Mutating a nanobody against a MerR family regulator

The surface this nanobody covers is mostly helical, with a few loop residues alongside, and it mixes nonpolar side chains with charges of both signs. It belongs to a MerR family transcriptional regulator from Burkholderiales, and the sequence may be just one domain of that protein. Every structure and binding outcome here is computed, not measured.

Target sequence: MRIGELARRTGVSERMLRYYENEGLLNPRRTDSGYREYGSDEVDAAQRIRTLSAAGLKISSIRLLLPCVLGEKPVFHPCVEARALLRGEVEKLDVRLRELSETREVVARLLNAVDTNETLAL

Starting nanobody: QVQLVESGGGLVQAGGSLRLSCAASGSDFSITFMGWYRQAPGKQREVVATSFDEGITYYADSVKGRFTISRDNDKNTVDLQMNNLKPEDTADYYCRAFAWTKRRGNSAYWGQGTQVTVSS

A model of the two together, with the target as the first chain:
């Protein structure tokens, strides 16, 4: 498939897909006329890159994790370090989740106070 | 290409301390992590500690609380402060970097190693 179809399937813009290629996260084949050609492996890779990026991971970390996540294990791939990075990121996300929940509770209490005052001011 | 140069190994008595240092040099590379491995005589090479860009660190269970890894991203250096050394810490210690270049892609790089000997 071409980049436009890949973008539609993955929800990743064509600009971002080219950025991922430039950063070494995607390696599509070239046709004889020089167009990029993408397969199901590139669909899976782009979707996982999007998920990892949305979680706040840097490009260097995504490069480390992507082969392990796709089941591609080169002979010297550092999967011990990849597991350690993922464990650390889960711990960081747990902290963010707790902080977000606390923030949500504050805003919900403020909303209730405003709604109560508006009712009383009728 | 990325080259790694270690320093700081030597002989120390049990309970003592050493600081290992490693510097990465080369052109057009982006380091994902730097860290330390070790290999004792007759054993397989094992991970000791790893420092990632996100400020996440990893330590093997055998060294937790005794070893501290630190990284300077501006200098591309990683240090390993080793405290309360034990005879079982005796090994060749190797700096490792996992780095990306446009020419080679993702690759692991190793230093030549530095010997640490802990006498009882």
């Amino acid at each position: 498939m071409r980049i436009g179809e890949l973008a539609r399937r993955t929800g990743v813009s064509e600009r971002m897909l080219r950025y991922y290629e430039n950063e070494g996260l995607l390696n599509p084949r070239r046709t004889d006329s020089g167009y990029r050609e993408y397969g199901s492996d590139e669909v899976d890779a782009a979707q996982r890159i999007r998920t990892l990026s949305a979680a706040g991971l840097k490009i260097s970390s995504i490069r480390l994790l992507l082969p392990c996540v796709l089941g591609e294990k080169p002979v010297f791939h550092p999967c011990v370090e990849a597991r350690a990075l993922l464990r650390g990121e889960v711990e960081k996300l747990d902290v963010r989740l707790r902080e977000l929940s606390e923030t949500r509770e504050v805003v919900a209490r403020l909303l209730n106070a405003v709604d109560t005052n508006e009712t009383l001011a009728l | 290409q990325v080259q790694l140069v270690e320093s700081g190994g030597g002989l120390v008595q049990a309970g003592g301390s050493l600081r290992l240092s490693c510097a990465a040099s080369g052109s057009d590379f982006s380091i994902t992590f730097m860290g330390w491995y070790r290999q004792a005589p007759g054993k397989q090479r094992e991970v000791v500690a790893t420092s990632f860009d996100e400020g996440i660190t990893y330590y093997a269970d055998s060294v937790k609380g005794r070893f501290t890894i630190s990284r300077d991203n501006d200098k591309n250096t990683v240090d390993l402060q080793m405290n309360n050394l034990k005879p079982e810490d005796t090994a060749d210690y190797y700096c490792r970097a996992f780095a990306w270049t446009k020419r080679r892609g993702n690759s692991a790089y190793w230093g030549q190693g530095t010997q640490v000997t802990v006498s009882s």

Numbering is sequential along each chain, not by an antibody scheme. In the starting model, the binder's Thr32 and Phe33 (CDR1) and Phe98 (CDR3) gather around target Leu64. Target Glu81 takes a hydrogen bond from framework Tyr37 and a salt bridge from CDR3 Arg96. CDR2 lies along the target helix running from Glu81 to Lys92, while CDR3 Trp100 reaches target Glu23 and Arg63. Each step mutates the current lead, meaning the best design so far, and is compared with it. Mutations always refer to the binder.

Step 1. The predicted binding call for T50D with Y58R is a large loss. In the starting design these CDR2 residues rest against the target, Thr50 on Glu81 and Tyr58 on Ala84. The variant yields no reliable pose, so its contacts are unknown. An aspartate beside Glu81 would plausibly be repelled, and arginine is a poor substitute for a ring lying on alanine, but neither mutation can be blamed separately. Both are dropped.

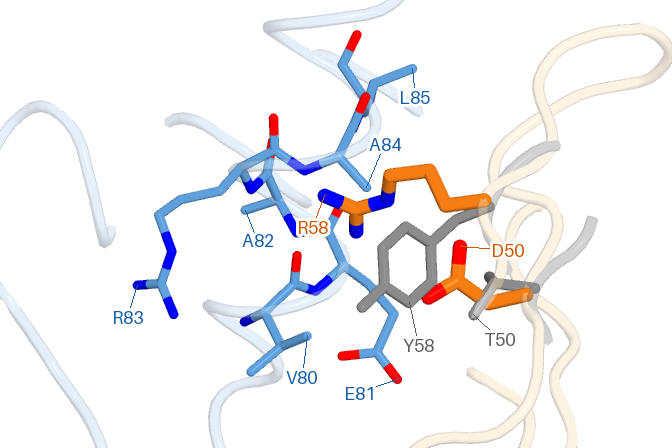
Y58R and T50D laid onto the earlier pose near target Glu81 and Ala84, with old side chains gray, new ones orange and target residues blue. Only one of the repeated predictions is pictured each time, with dashes for its possible hydrogen bonds; the discussion ignores those that don't recur across predictions.

Step 2. With F33R and W100Y, the binder is expected to bind far less tightly. Phe33 in CDR1 spans target Leu64, Pro78 and Glu81, and Trp100 in CDR3 lies against Glu23 and Arg63. Again the model cannot place the variant with confidence. Arginine might look like a partner for Glu81, but it would also put a charge against leucine and proline. That is one possible cause, with the smaller ring at 100 another. The starting design stays.

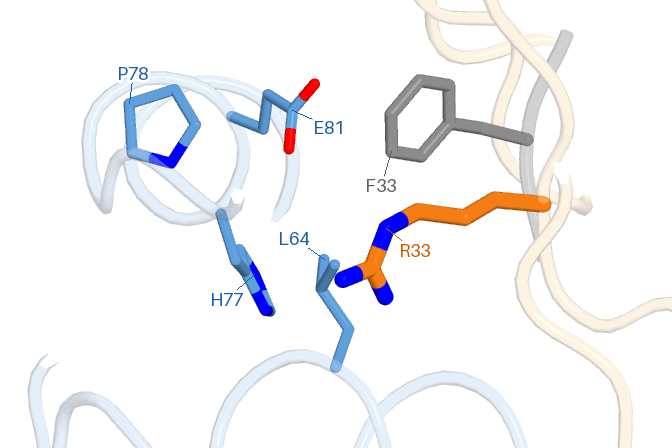
F33R with target Leu64, His77, Pro78 and Glu81.

Step 3. For T50I with N106D, the model predicts improved binding. Ile50 keeps the contact with target Glu81, offering more hydrocarbon to the stem of that side chain. In CDR3, Asn106 only grazes target Arg63, whereas Asp106 settles against it, a sensible charge match although no salt bridge is modelled. The binder's Glu54 gains contact with Lys58, and its Ile56 with Leu85. Meanwhile, hydrogen bonds from Asp53 to target Ser60 and from Glu54 to Lys92 disappear, as does the contact between Trp100 and Glu23. The gain belongs to the pair, and both enter the current lead.

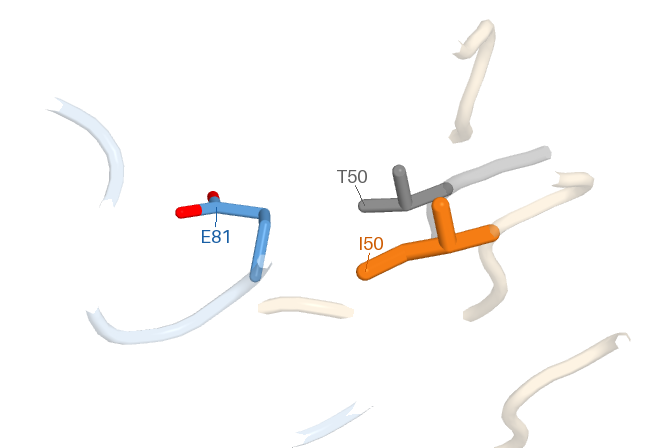
T50I with target Glu81.

Step 4. The computed verdict on E54S is beneficial. Glu54 in CDR2 looks busy: it touches target Leu57 and Lys58 and hydrogen bonds to Ser61 and the Lys58 backbone. It also sits close to the like charge of Glu89. Ser54 only brushes this area, but the binder's Asp53 recovers its hydrogen bond to Ser60, and Phe52 reaches Leu64. Shedding bulk and an awkward charge probably lets the loop seat better, outweighing the lost bonds. Ser54 is kept.

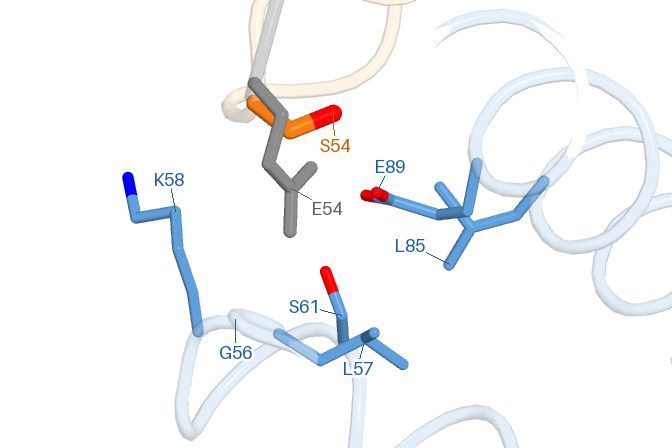
E54S with target Leu57, Lys58, Ser61, Leu85 and Glu89.

Step 5. Carrying A108L, the binder is predicted to attach with about equal firmness. Ala108 in CDR3 has no consistent contact with the target, while leucine is long enough to reach Pro78. That is a reasonable nonpolar pairing, yet an added contact need not bring a gain. The current lead keeps Ala108.

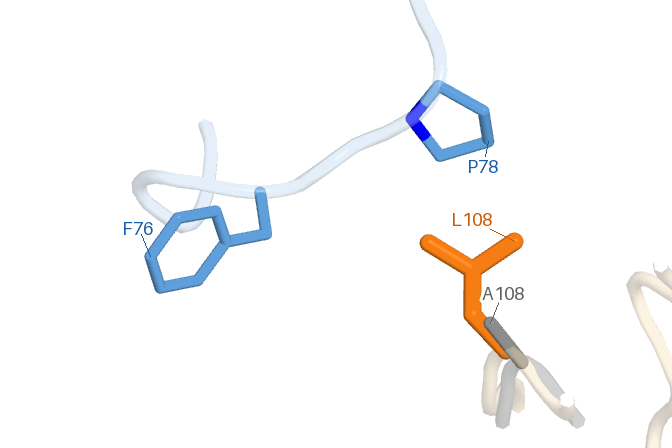
A108L with target Phe76 and Pro78.

Step 6. T101S leaves the modelled hold on the target tighter. Neither threonine nor serine at this CDR3 position makes a lasting contact, so the contacts do not explain the result. Removing the branching methyl group may help the loop adopt its bound shape, but that is a guess. Ser101 is carried forward.

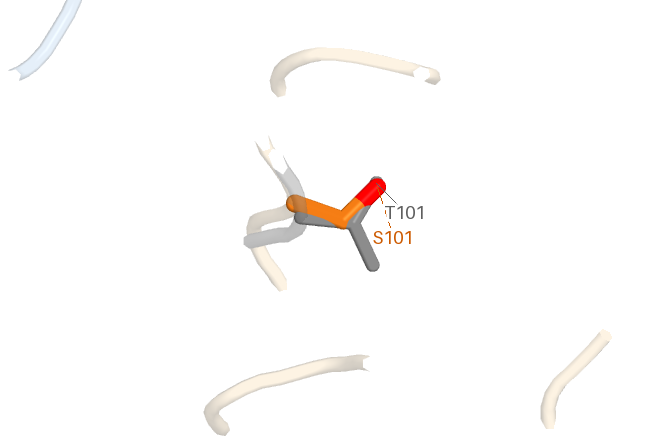
T101S, with no target residue close enough to be drawn.

Step 7. The predicted call for F98L is a loss. The CDR3 ring of Phe98 covers target Leu64, His77 and Pro78, whereas leucine manages only a faint touch on Leu64. Other binder contacts go too: Thr32 with Leu64, Phe33 with Pro78, and Ile56 with Leu85, though Val47 picks up target Val80. Being hydrophobic is apparently not enough here, and the breadth of the ring seems to matter. Phe98 stays.

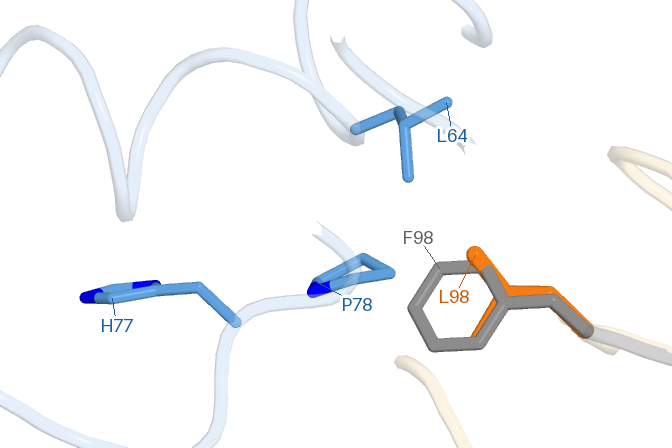
F98L with target Leu64, His77 and Pro78.

Step 8. With T32I and F33N, binding is expected to be much weaker. Thr32 sits against target Ser60 and Leu64, but Ile32 merely skims Ser60 and His77. Asn33 retains just a trace of the Leu64 contact and gives up Pro78 and Glu81. The binder's Phe52 also leaves Glu81, and new contacts from Phe98 to Glu81 and Asp106 to Phe76 do not compensate. A small polar amide probably cannot fill the space of Phe33, although Ile32 may share the blame. Neither is kept.

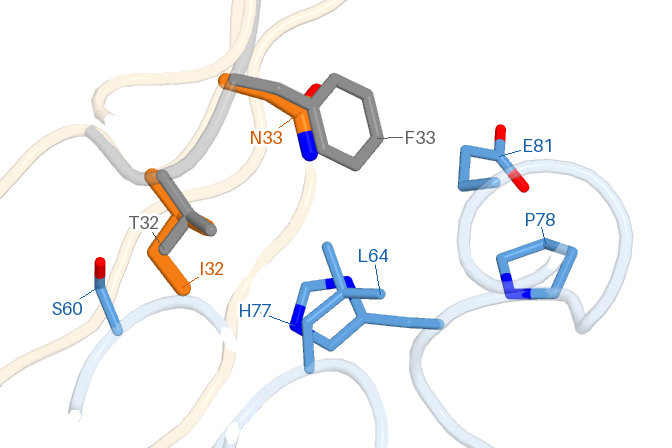
F33N and T32I with target Ser60, Leu64, His77, Pro78 and Glu81.

Step 9. The model gives D53R with F98I severely impaired binding. Asp53 in CDR2 lies against target Lys58 and hydrogen bonds to Ser60. Arginine loses the bond, hardly reaches Ser60, and brings a positive charge to a spot beside a lysine. Ile98 keeps none of the ring's contacts with Leu64, His77 and Pro78, echoing step 7, and the binder's Ile56 lets go of Lys92. Either mutation could hurt, and both are discarded.

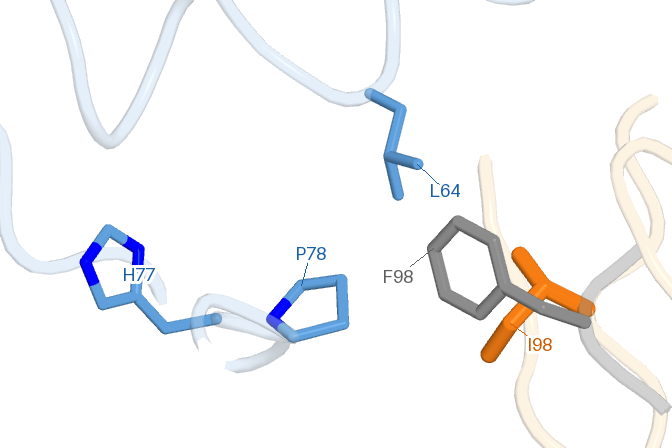
F98I with target Leu64, His77 and Pro78.

Step 10. The computed verdict on W100K with D106Q is detrimental. Trp100, by now touching target Glu23 again as well as Arg63, gives way to a lysine that contacts only Arg63 and sets like charges side by side. Gln106 still meets Arg63 but lacks the aspartate's negative charge. A hydrogen bond that the current lead makes from Lys102 to target Asn22 also vanishes. Together the mutations make this part of CDR3 more positive, which likely suits the arginine poorly. The current lead stands.

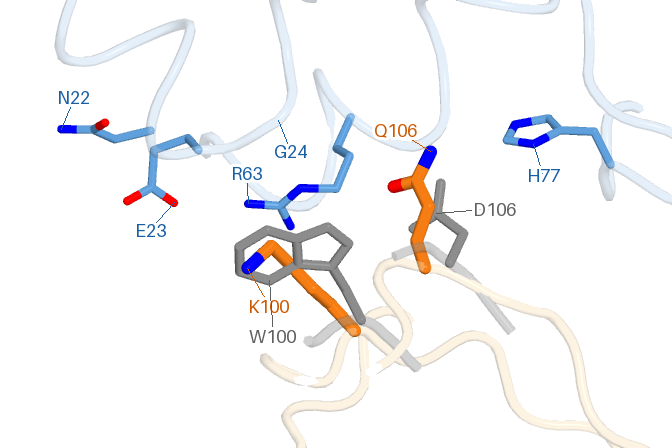
W100K and D106Q with target Asn22, Glu23 and Arg63.

Step 11. Carrying D106N, the binder is predicted to attach less firmly. This undoes half of step 3 and swaps an acid for an amide of nearly the same shape. Asn106 still rests on target Arg63, so the missing charge is the likely reason. Further away, Ile56 loses target Leu85 and Phe98 loses His77, while Val47 gains Val80. Asp106 stays, now with support of its own, though this does not tell us what Ile50 contributes.

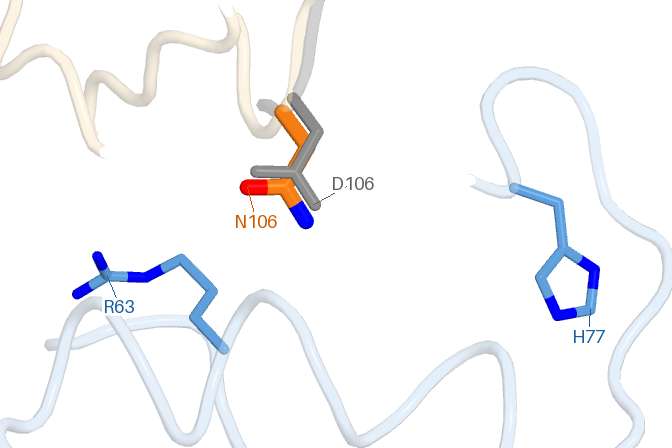
D106N with target Arg63 and His77.

Step 12. I56G with W100Y leaves the modelled hold looser. Ile56 in CDR2 lies across target Leu85, Gly88, Glu89 and Lys92, and glycine, with no side chain, keeps only a glancing contact with Lys92. Tyr100 stays on Arg63 and trades side-on contact with Glu23 for a hydrogen bond to its backbone. The stripped helix contact is the more obvious suspect, but tyrosine is never tested alone. Both are dropped.

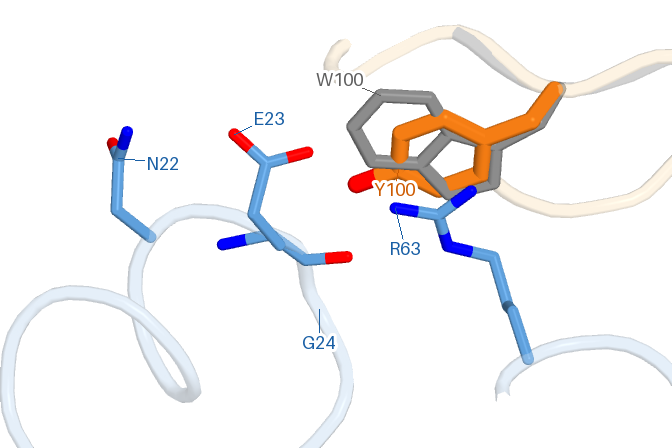
W100Y with target Asn22, Glu23, Gly24 and Arg63.

Step 13. The predicted call for Y58F is essentially no change. Either ring at this CDR2 position lies on target Ala84, which suggests that the hydroxyl adds little. The current lead retains Tyr58.

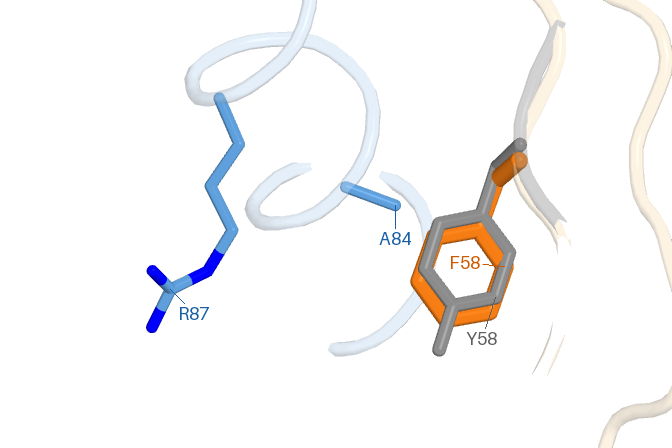
Y58F with target Ala84 and Arg87.

Step 14. With T32W and F52I, the binder is expected to bind far less tightly. Trp32 loses the threonine's contacts with target Ser60 and Leu64. Phe52 bridges Leu64 to Glu81, Ala84 and Leu85, whereas Ile52 reaches only Ser60 and Leu64. The whole binder shifts: Phe33 leaves Pro78 and Glu81 for Arg63, Ile56 leaves Leu85, and Arg96 and Trp100 find Phe76 and Leu66. Too much bulk at 32, too little at 52, or both could be responsible. Neither is adopted.

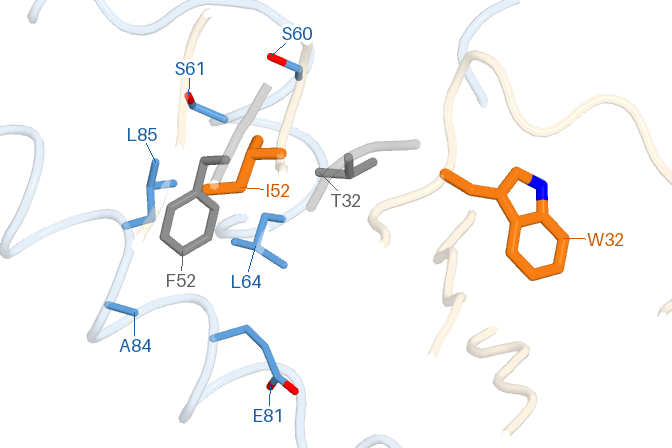
F52I and T32W with target Ser60, Leu64, Glu81, Ala84 and Leu85.

Step 15. For S54Y, the model predicts impaired binding. Where serine only brushes the target, tyrosine leans on Lys58, but the binder's Ile56 loses Lys92. Since neutral tyrosine and acidic glutamate both trail serine, size probably matters here, whatever part charge plays. Ser54 stays.

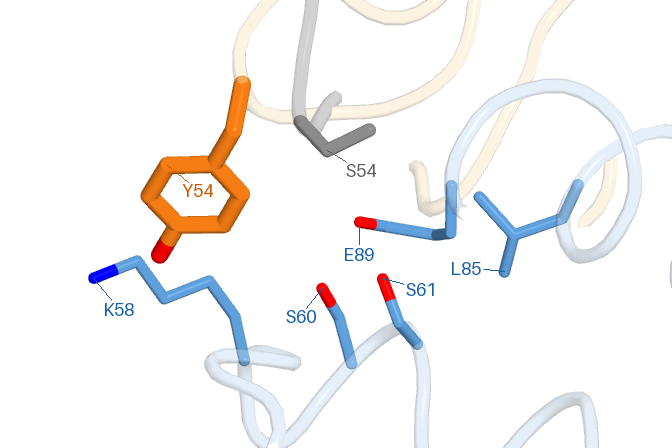
S54Y with target Lys58, Ser61, Leu85 and Glu89.

The best design overall is the one from step 6, carrying T50I, E54S, T101S and N106D. It is predicted to bind far better than the starting nanobody, with moderate confidence in the modelled interface.

Final nanobody: QVQLVESGGGLVQAGGSLRLSCAASGSDFSITFMGWYRQAPGKQREVVAISFDSGITYYADSVKGRFTISRDNDKNTVDLQMNNLKPEDTADYYCRAFAWSKRRGDSAYWGQGTQVTVSS

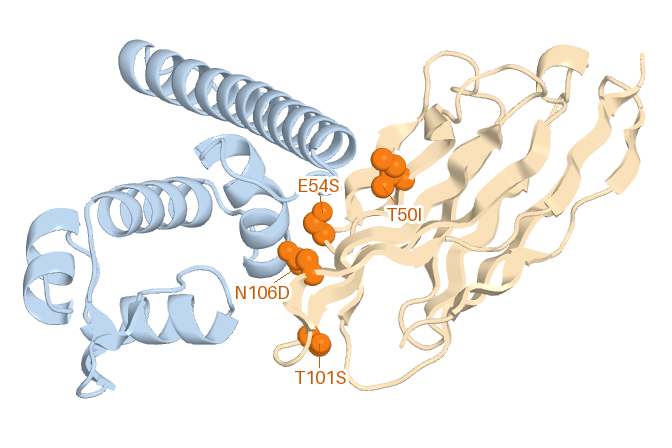
The final complex, with the target pale blue, the binder pale orange and side chains that differ from the start as orange spheres.

So what does this target want? The predictions favor broad aromatic side chains over its Leu64, Pro78 and Leu85, supplied by the binder's Phe33, Phe52 and Phe98. Only Phe98 is tested alone, so the case for the other two is less direct. Target Glu81 is held by Tyr37 and Arg96, neither of them varied, with Ile50 alongside. Along the same target helix, the favored designs have a nonpolar side chain at binder position 56 and a ring, tyrosine or phenylalanine, at 58.

Around the edges, the predictions favor an aspartate at 106 and retain Trp100, both facing target Arg63, along with Thr32 and Asp53 by Ser60. They prefer small serine at 54 and, for unclear reasons, at 101. They argue against trading the central rings for smaller or polar residues, adding bulk at 54, and placing like charges beside target Arg63, Glu81 or Glu89.